The target was 2-amino-4-hydroxy-6-hydroxymethyldihydropteridine pyrophosphokinase from Gammaproteobacteria.

Target sequence: MSRHYSYIGLGSNLDNPKLQLQQALDEIAQLPGCDLLANSSFYASKPQGPQDQPDFVNAVCLIGTELSPQQLLEALQSIEQQHGRVKKRHWGERCIDLDILLYDDLVMQTDQLVIPHPYMTERDFVLIPLAEIDKDVRIPNKGGLTALIDKLTTSYLITI

Starting minibinder sequence: QRRLLRLAFRPDGKVFYYEDGRLVEASEEELRRLLERLAEAIRRGEATVDVDEPRGNIYIRARV

A model of the two together, with the target as the first chain:
């Protein structure tokens, strides 16, 4: 069985989002063929706009996996679906979001899956937690993490 | 009961472990103690090693 290394982005803004993300980390660690190797602290960001939503909490983790990119996507979507019953009750509520950020040095784009994640280089809530795990990560075709973080003009993230 | 020890070895020689849910860089003294616990886990067959070759990081999980 081939072993691969993937960074996963985690986010939640519902019903105790820190607990939601911890539960998601535990579920990821229990996926067949996957092992949790590293995870960041949990980061909070301020709400956007006038909506009465709780703050988003974000994290990044690194897994070792025997799953292909498509199999990993489906496993993560299954975890999201377990949480998604709450998401469908109210407009603007978000359950948990699990995104494949990187998978080895792979560059791919299909209708269902884009790796590296297409917006990761612009998101403080991805780049900052990722740098906590490994500040020297390079993103295929996009460069090093330090340079990408230096391009972020403002960040309001705090660890919680 | 044995606990899960998670270590990360970086290409620059720094070593990190988890304390209270956070990555902490190990001091020289901490590293010596961690390596002793790791050696014991290895003898019991209770350690795994992952090498993230593109990034050069080594991750070890051990029951200690």
């Amino acid at each position: 069985m081939s072993r691969h290394y993937s960074y996963i982005g985690l986010g939640s803004n519902l019903d105790n989002p820190k607990l939601q993300l911890q539960q998601a980390l535990d579920e990821i660690a229990q996926l067949p063929g996957c092992d949790l190797l590293a995870n960041s602290s949990f980061y909070a960001s301020k709400p956007q706009g006038p909506q009465d939503q709780p703050d988003f909490v974000n994290a990044v983790c690194l897994i070792g996996t025997e799953l292909s990119p498509q199999q990993l996507l489906e496993a993560l979507q299954s975890i999201e679906q377990q949480h998604g019953r709450v998401k469908k009750r109210h407009w603007g509520e978000r359950c948990i979001d699990l995104d494949i950020l990187l998978y080895d040095d792979l560059v791919m784009q299909t209708d269902q899956l884009v790796i590296p994640h297409p917006y990761m280089t612009e998101r403080d809530f991805v780049l900052i937690p990722l740098a906590e795990i490994d500040k020297d990560v390079r993103i295929p075709n996009k460069g090093g993490l330090t340079a990408l973080i230096d391009k972020l003009t403002t960040s309001y993230l705090i660890t919680i | 009961q044995r606990r899960l020890l998670r270590l990360a070895f970086r290409p620059d020689g720094k070593v990190f472990y988890y304390e209270d849910g956070r990555l902490v860089e190990a001091s020289e003294e901490e590293l010596r103690r961690l390596l002793e616990r790791l050696a014991e886990a290895i003898r019991r067959g209770e350690a795994t090693v992952d090498v993230d070759e593109p990034r050069g990081n080594i991750y070890i999980r051990a029951r200690v």

Every structure and outcome described here reflects a computer model's view of the interface, and none was measured in a laboratory.

## Candidate 1: positions 6 and 10

Two binder substitutions, R to Q at position 6 and R to A at position 10, were predicted to destabilize the complex greatly. Both sat in the first strand, where R6 had hydrogen-bonded to target N39, while R10 had bonded to the target's I133 backbone and formed a salt bridge against D134. Glutamine is shorter than arginine, and alanine offers neither charge nor a side-chain donor. The variant could not be placed reliably, and the loss could not be assigned to either change.

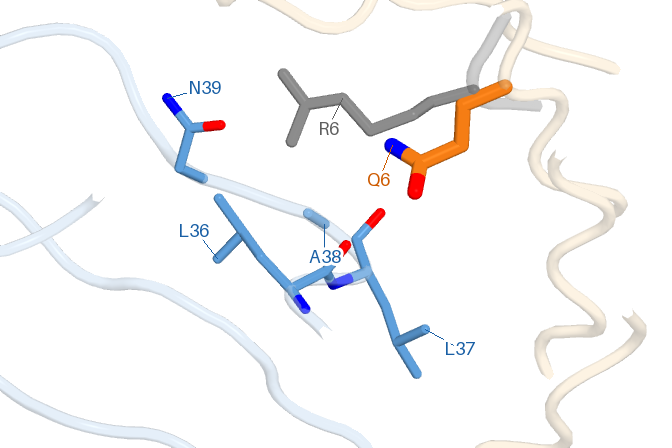
R to Q at position 6, overlaid on the parent's pose near target L36 to N39, with the old side chain gray, the new one orange and target residues blue. Dashes in these pictures mark polar contacts in a single prediction; the discussion ignores those that don't recur across predictions.

## Candidate 2: position 21

With G to I at position 21, the modelled interaction got much weaker. This loop glycine had made no steady contact with the target, yet replacing it left the binding pose uncertain. Lost contacts offered no explanation, though a β-branched residue may have strained a turn that relied on glycine's flexibility.

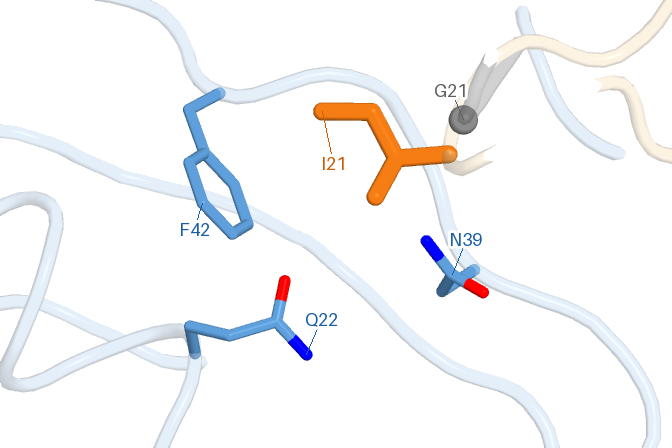
G to I at position 21, with target Q22, N39 and F42.

## Candidate 3: positions 23 and 54

The candidate combining L to Q at position 23 with P to L at position 54 was predicted to bind much more tightly. In the third strand, L23 had rested against target I133, whereas the amide-bearing Q23 hydrogen-bonded to the backbone of target E132. In the binder's loop, P54 had touched only target D105, and the longer L54 lay against D104 as well. Either the new polar bond or the broader loop contact could have helped. Both substitutions were carried forward in the new parent sequence.

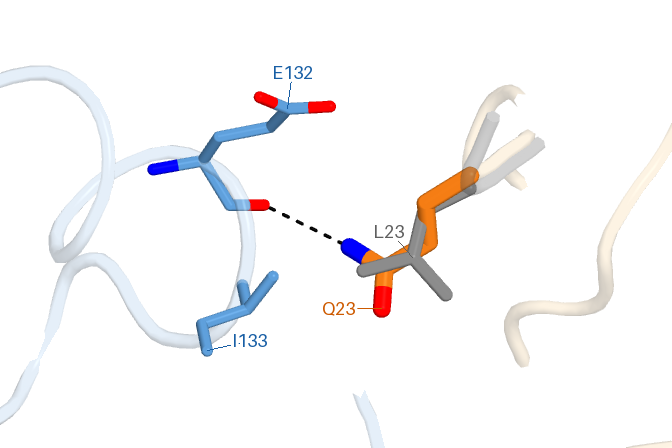
L to Q at position 23, with target E132 and I133.

## Candidate 4: positions 6 and 52

Pairing R to K at position 6 with D to A at position 52 was predicted to weaken binding sharply. R6 had bonded to target N39, and D52, in the fourth strand, had leaned on target Y5. Lysine kept the charge but not the arginine's reach, while alanine offered the ring less surface. No dependable pose emerged to distinguish these effects.

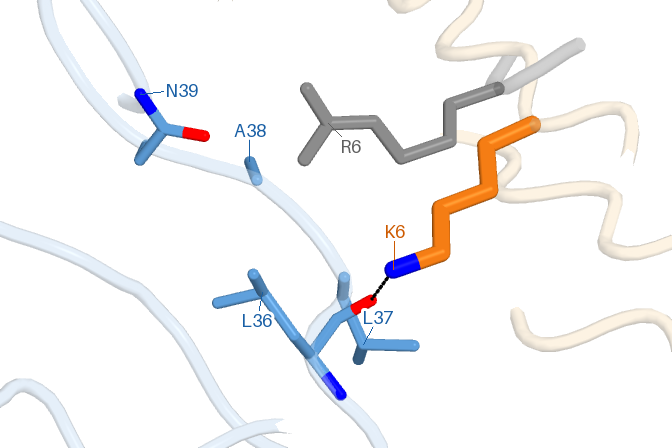
R to K at position 6, with target L36, L37, A38 and N39.

## Candidate 5: position 6

On its own, R to T at position 6 was predicted to destabilize the complex. The hydrogen bond to target N39 disappeared, and T6 merely grazed target L37. Threonine can donate a hydrogen bond too, so it was probably too short to reach the partner that arginine had found.

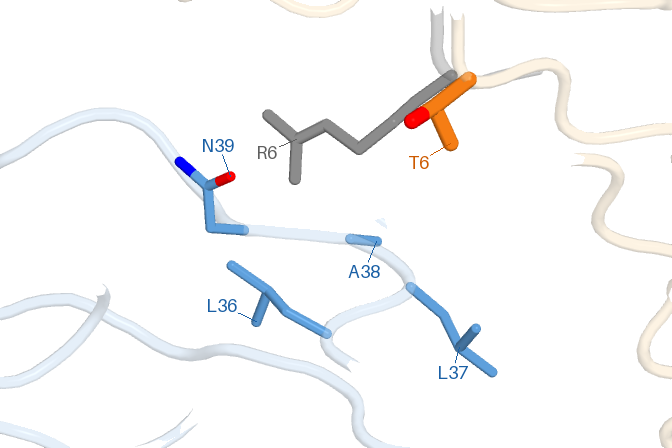
R to T at position 6, with target L36, L37, A38 and N39.

## Candidate 6: position 21

G to I at position 21, now made in the parent sequence containing Q23 and L54, gave a weaker modelled interaction. Where glycine had lacked any steady contact, I21 brushed target Q22 and N39. The penalty was smaller than in candidate 2, but a glancing hydrophobic contact with polar residues apparently did not repay the possible strain in the loop.

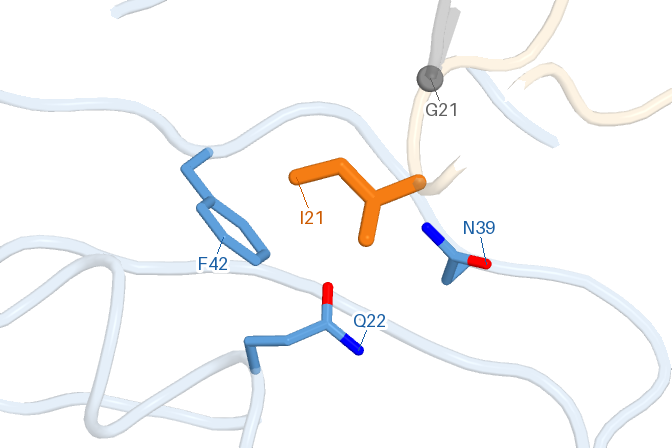
G to I at position 21, with target Q22, N39 and F42.

## Candidate 7: position 61

After R to V at position 61, the binder was predicted to bind more weakly. From the fifth strand, R61 had lain against target D35 in a salt bridge, although it also came near the like-charged target R3. Valine removed attraction and repulsion together and only skimmed target L36 and L37. The pairing with D35 therefore seemed worth more than the nearby positive charge cost.

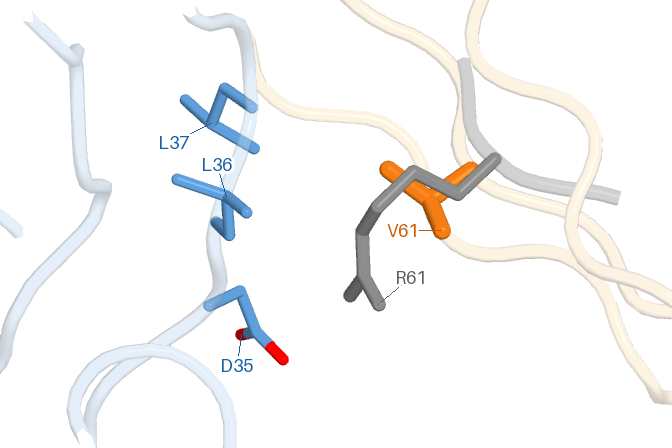
R to V at position 61, with target D35, L36 and L37.

## Candidate 8: position 52

The modelled interaction became far weaker with D to I at position 52. The aspartate had rested on target Y5, and isoleucine kept that contact while also reaching target L37. The contacts did not explain this result: added hydrophobic contact looked favorable, but did not make a better design.

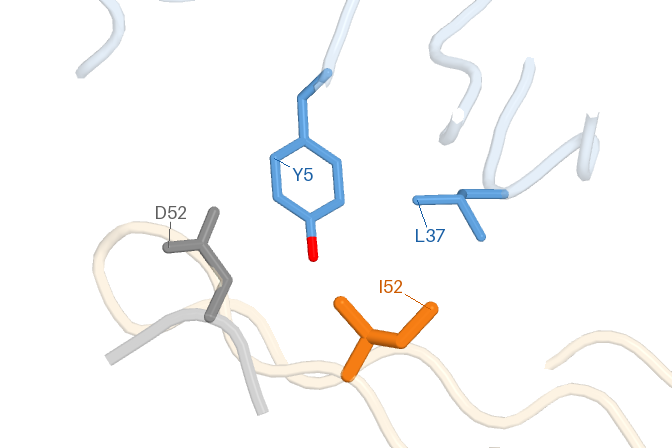
D to I at position 52, with the parent binder overlaid on the new pose beside target Y5 and L37.

## Candidate 9: positions 10 and 59

Together, R to K at position 10 and Y to T at position 59 were predicted to destabilize the complex severely. R10 had engaged target I133 and D134, and the fifth-strand Y59 had covered target L37 and L62. Lysine has fewer hydrogen-bond donors than arginine, and threonine is too small to replace a ring over two leucines. Either could have mattered, but the variant had no trustworthy pose to inspect.

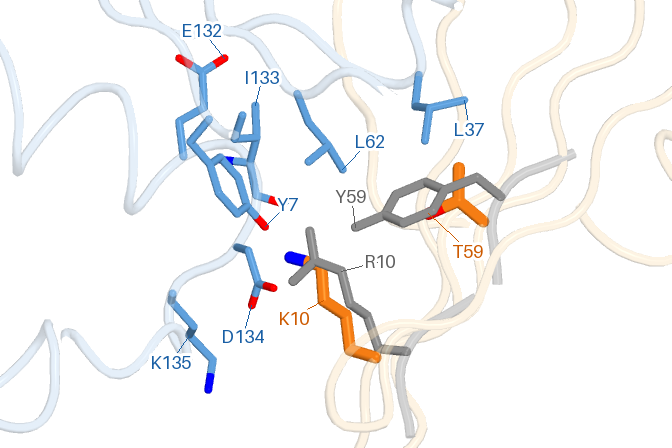
R to K at position 10 and Y to T at position 59, overlaid on the parent's pose, with target residues including L37, L62, I133 and D134.

## Candidate 10: position 50

Substituting D to T at position 50 gave a candidate predicted to bind far more weakly. In the fourth strand, D50 had formed a salt bridge with target R3, hydrogen-bonded to target Y5 and nestled against Y5 and L37, despite the nearby negative charge of target D35. With threonine, the model no longer settled on a pose. The carboxylate was probably an anchor that a neutral hydroxyl could not replace.

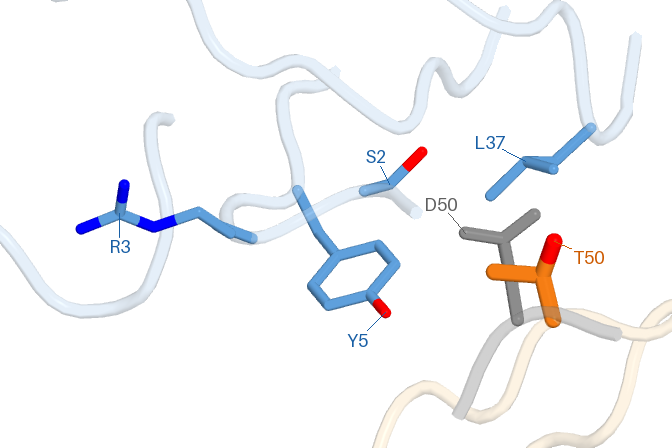
D to T at position 50, with target S2, R3, Y5 and L37.

## Candidate 11: position 22

R to M at position 22 left the modelled interaction essentially unchanged. In the parent sequence, this third-strand arginine had only fleetingly met target S41 and T159, and methionine kept a faint contact with S41. The position appeared peripheral, with little depending on its charge. The parent sequence kept R22.

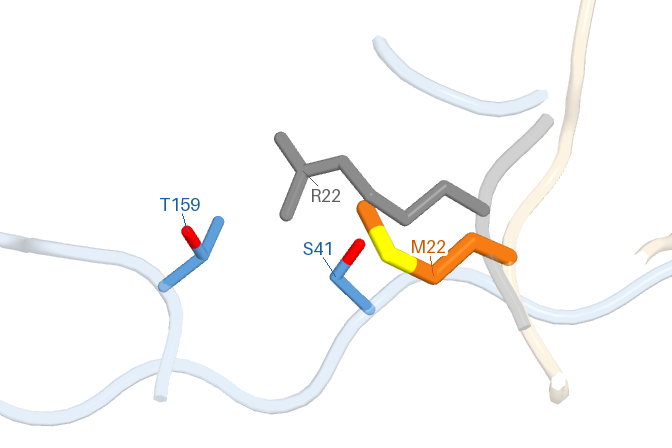
R to M at position 22, with target S41 and T159.

## Candidate 12: positions 18 and 55

Predicted binding fell steeply when Y to I at position 18 accompanied R to L at position 55. The second-strand Y18 had hydrogen-bonded to the backbone of target N39. The loop residue R55 had lain against target Y7 and bonded to the backbone of target D104. Neither aliphatic side chain can form hydrogen bonds, a plausible cause, though the pose was too uncertain to show which loss mattered.

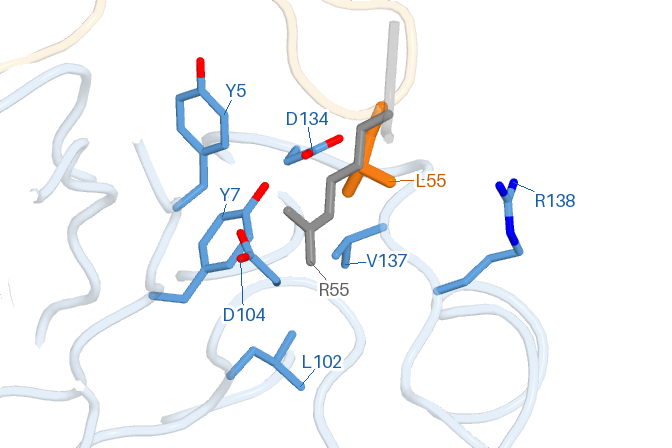
R to L at position 55, with target residues including Y7, L102 and D104.

## Candidate 13: position 18

Y to W at position 18 was predicted to stabilize the complex. W18 preserved the hydrogen bond to the backbone of target N39 and added close contact with target A38, which Y18 had not made in the parent sequence. The larger ring probably covered the surface over this small alanine more fully. W18 joined Q23 and L54 in the parent sequence.

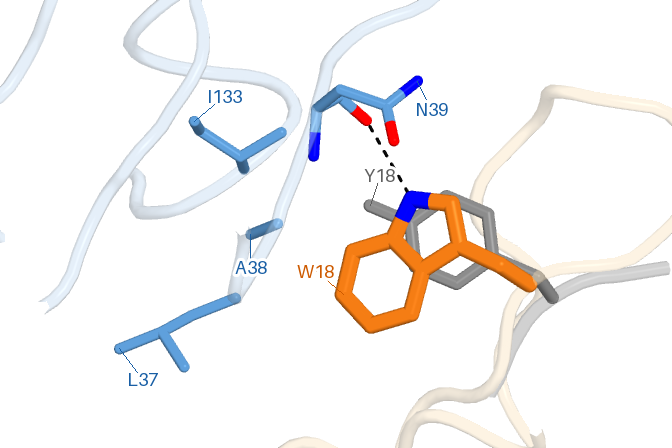
Y to W at position 18, with target L37, A38, N39 and I133.

## Candidate 14: position 23

The binder carrying Q to K at position 23 was predicted to bind more weakly. In the current parent sequence, Q23 both bonded to the backbone of target E132 and rested against target I133. Lysine retained the bond but lost the I133 contact, and binder R22 now came close to the like-charged target K18. Poorer packing, that repulsion or both may have been responsible.

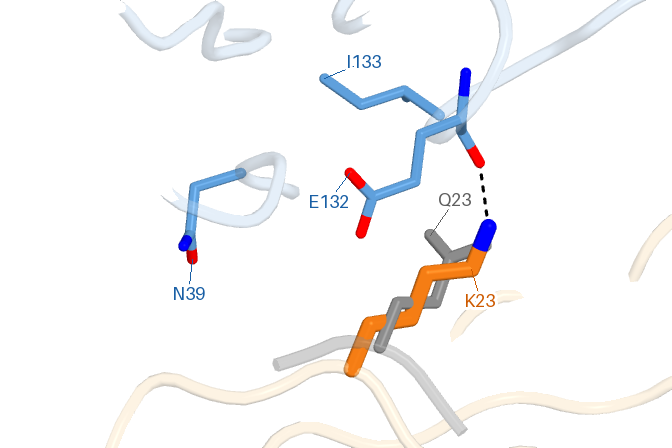
Q to K at position 23, with target N39, E132 and I133.

## Candidate 15: position 18

With W to T at position 18, the modelled interaction got much weaker. Threonine made no steady contact, giving up both target A38 and the N39 backbone, and the binder shifted. Binder R6 traded its bond to target N39 for one to the L36 backbone. Binder R10 moved its backbone bond from target I133 to E132 and leaned on I133 instead of D134. The large ring thus seemed to help hold the neighboring strand in position.

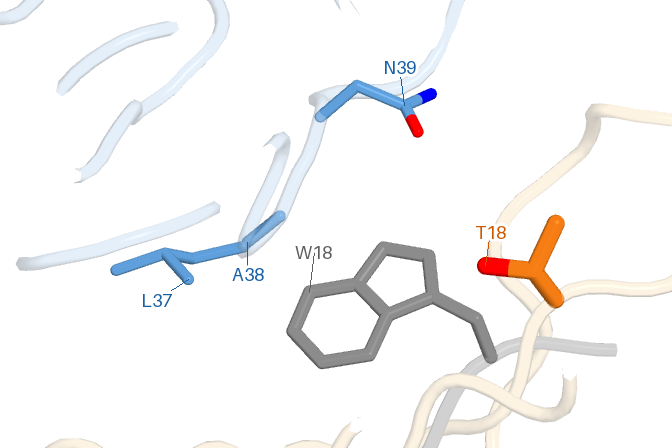
W to T at position 18, with target L37, A38 and N39.

## Candidate 16: positions 23 and 55

Combining Q to E at position 23 with R to A at position 55 was predicted to destabilize the complex greatly. The pose shifted: E23 left target E132 and I133 to skim L37, A38 and N39, while A55 lost target Y7 and D104 and hardly reached D134. Binder W18 lost its bond to target N39, and new links from binder R10 to target E132 and binder D52 to target R3 and Y5 did not compensate. Both substitutions removed hydrogen-bond donors and made the binder more negative near acidic residues, so either might have driven the movement.

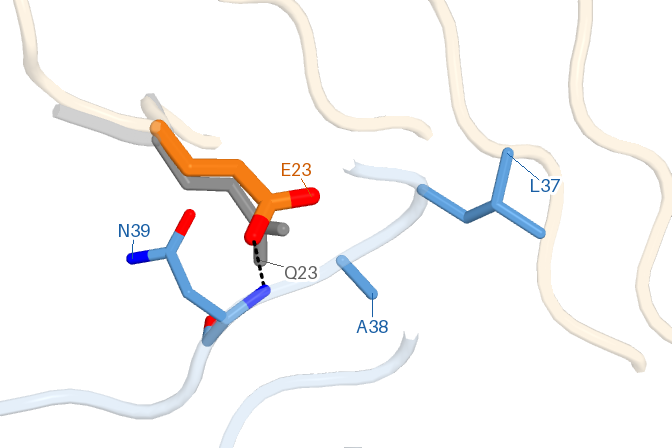
Q to E at position 23, with the parent binder overlaid on the new pose beside target L37, A38 and N39.

## Candidate 17: positions 6 and 10

R to W at position 6 plus R to K at position 10 yielded a candidate predicted to bind much more weakly. R6 had lain along target L36 while bonding to N39, and R10 had held target I133 and D134. A rigid indole and a lysine amine may both be poor stand-ins for arginine here, but no reliable pose showed how either behaved.

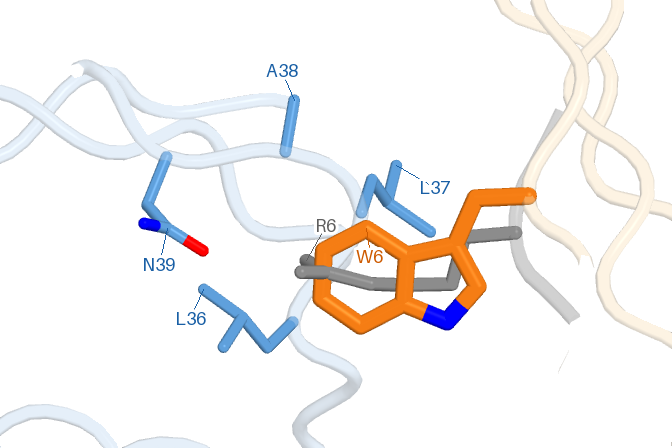
R to W at position 6, with target L36, L37, A38 and N39.

## Candidate 18: positions 23 and 50

The modelled interaction weakened drastically with Q to F at position 23 and D to S at position 50, and the pose became uncertain. Phenylalanine could not reproduce the glutamine's hydrogen bond to target E132, and serine lacked the charge to pair with target R3. The result echoed the removal of D50 in candidate 10, though F23 may also have contributed.

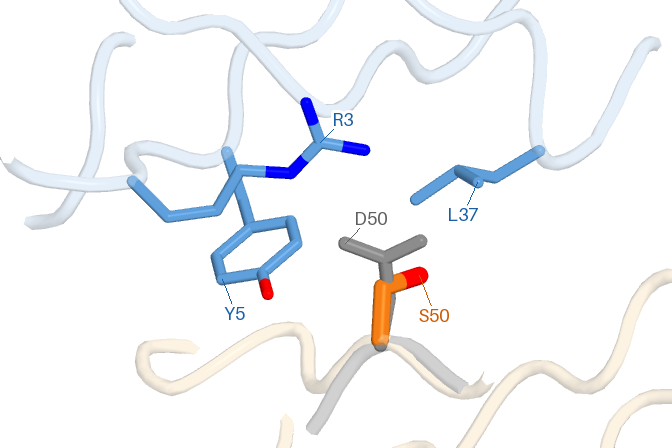
D to S at position 50, overlaid on the parent's pose, with target R3, Y5 and L37.

## What the predictions favored

The best design overall was candidate 13, which carried Y to W at position 18, L to Q at position 23 and P to L at position 54. It had a confidently modelled interface and was predicted to bind much more tightly than the starting design.

Final sequence: QRRLLRLAFRPDGKVFYWEDGRQVEASEEELRRLLERLAEAIRRGEATVDVDELRGNIYIRARV

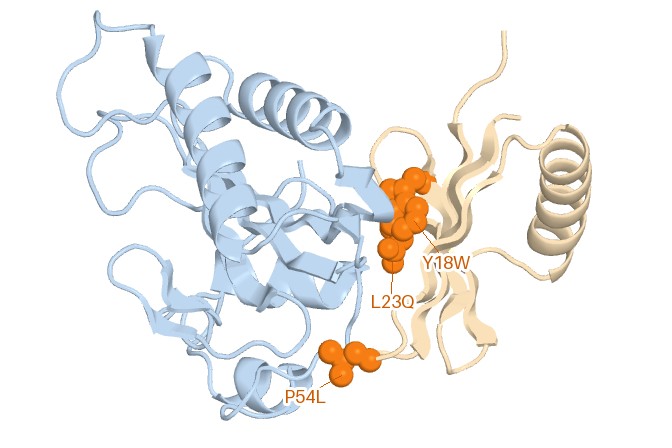
The whole final complex, with the target pale blue, the binder pale orange and the side chains that differed from the start as orange spheres.

Along the target's D35 to N39 stretch, the predictions favored a large aromatic capable of hydrogen bonding at binder position 18, a long donor at 6 and a positive partner for D35 at 61. Around target R3 and Y5, they favored aspartate at binder positions 50 and 52, with the backbone of binder V51 bonding to Y5. Near target E132 to D134, glutamine at 23 fared better than lysine, although its gain over leucine was seen only together with L54.

Binder R10 and N57 at target D134, R55 at target Y7 and D104, and Y59 over target L37 and L62 completed the interface, but none was tested alone. Position 22 tolerated methionine. The predictions argued against shortening the side chains at 6, 18 and 61, neutralizing D50, and putting isoleucine at 21 or 52, even where it appeared to add contact.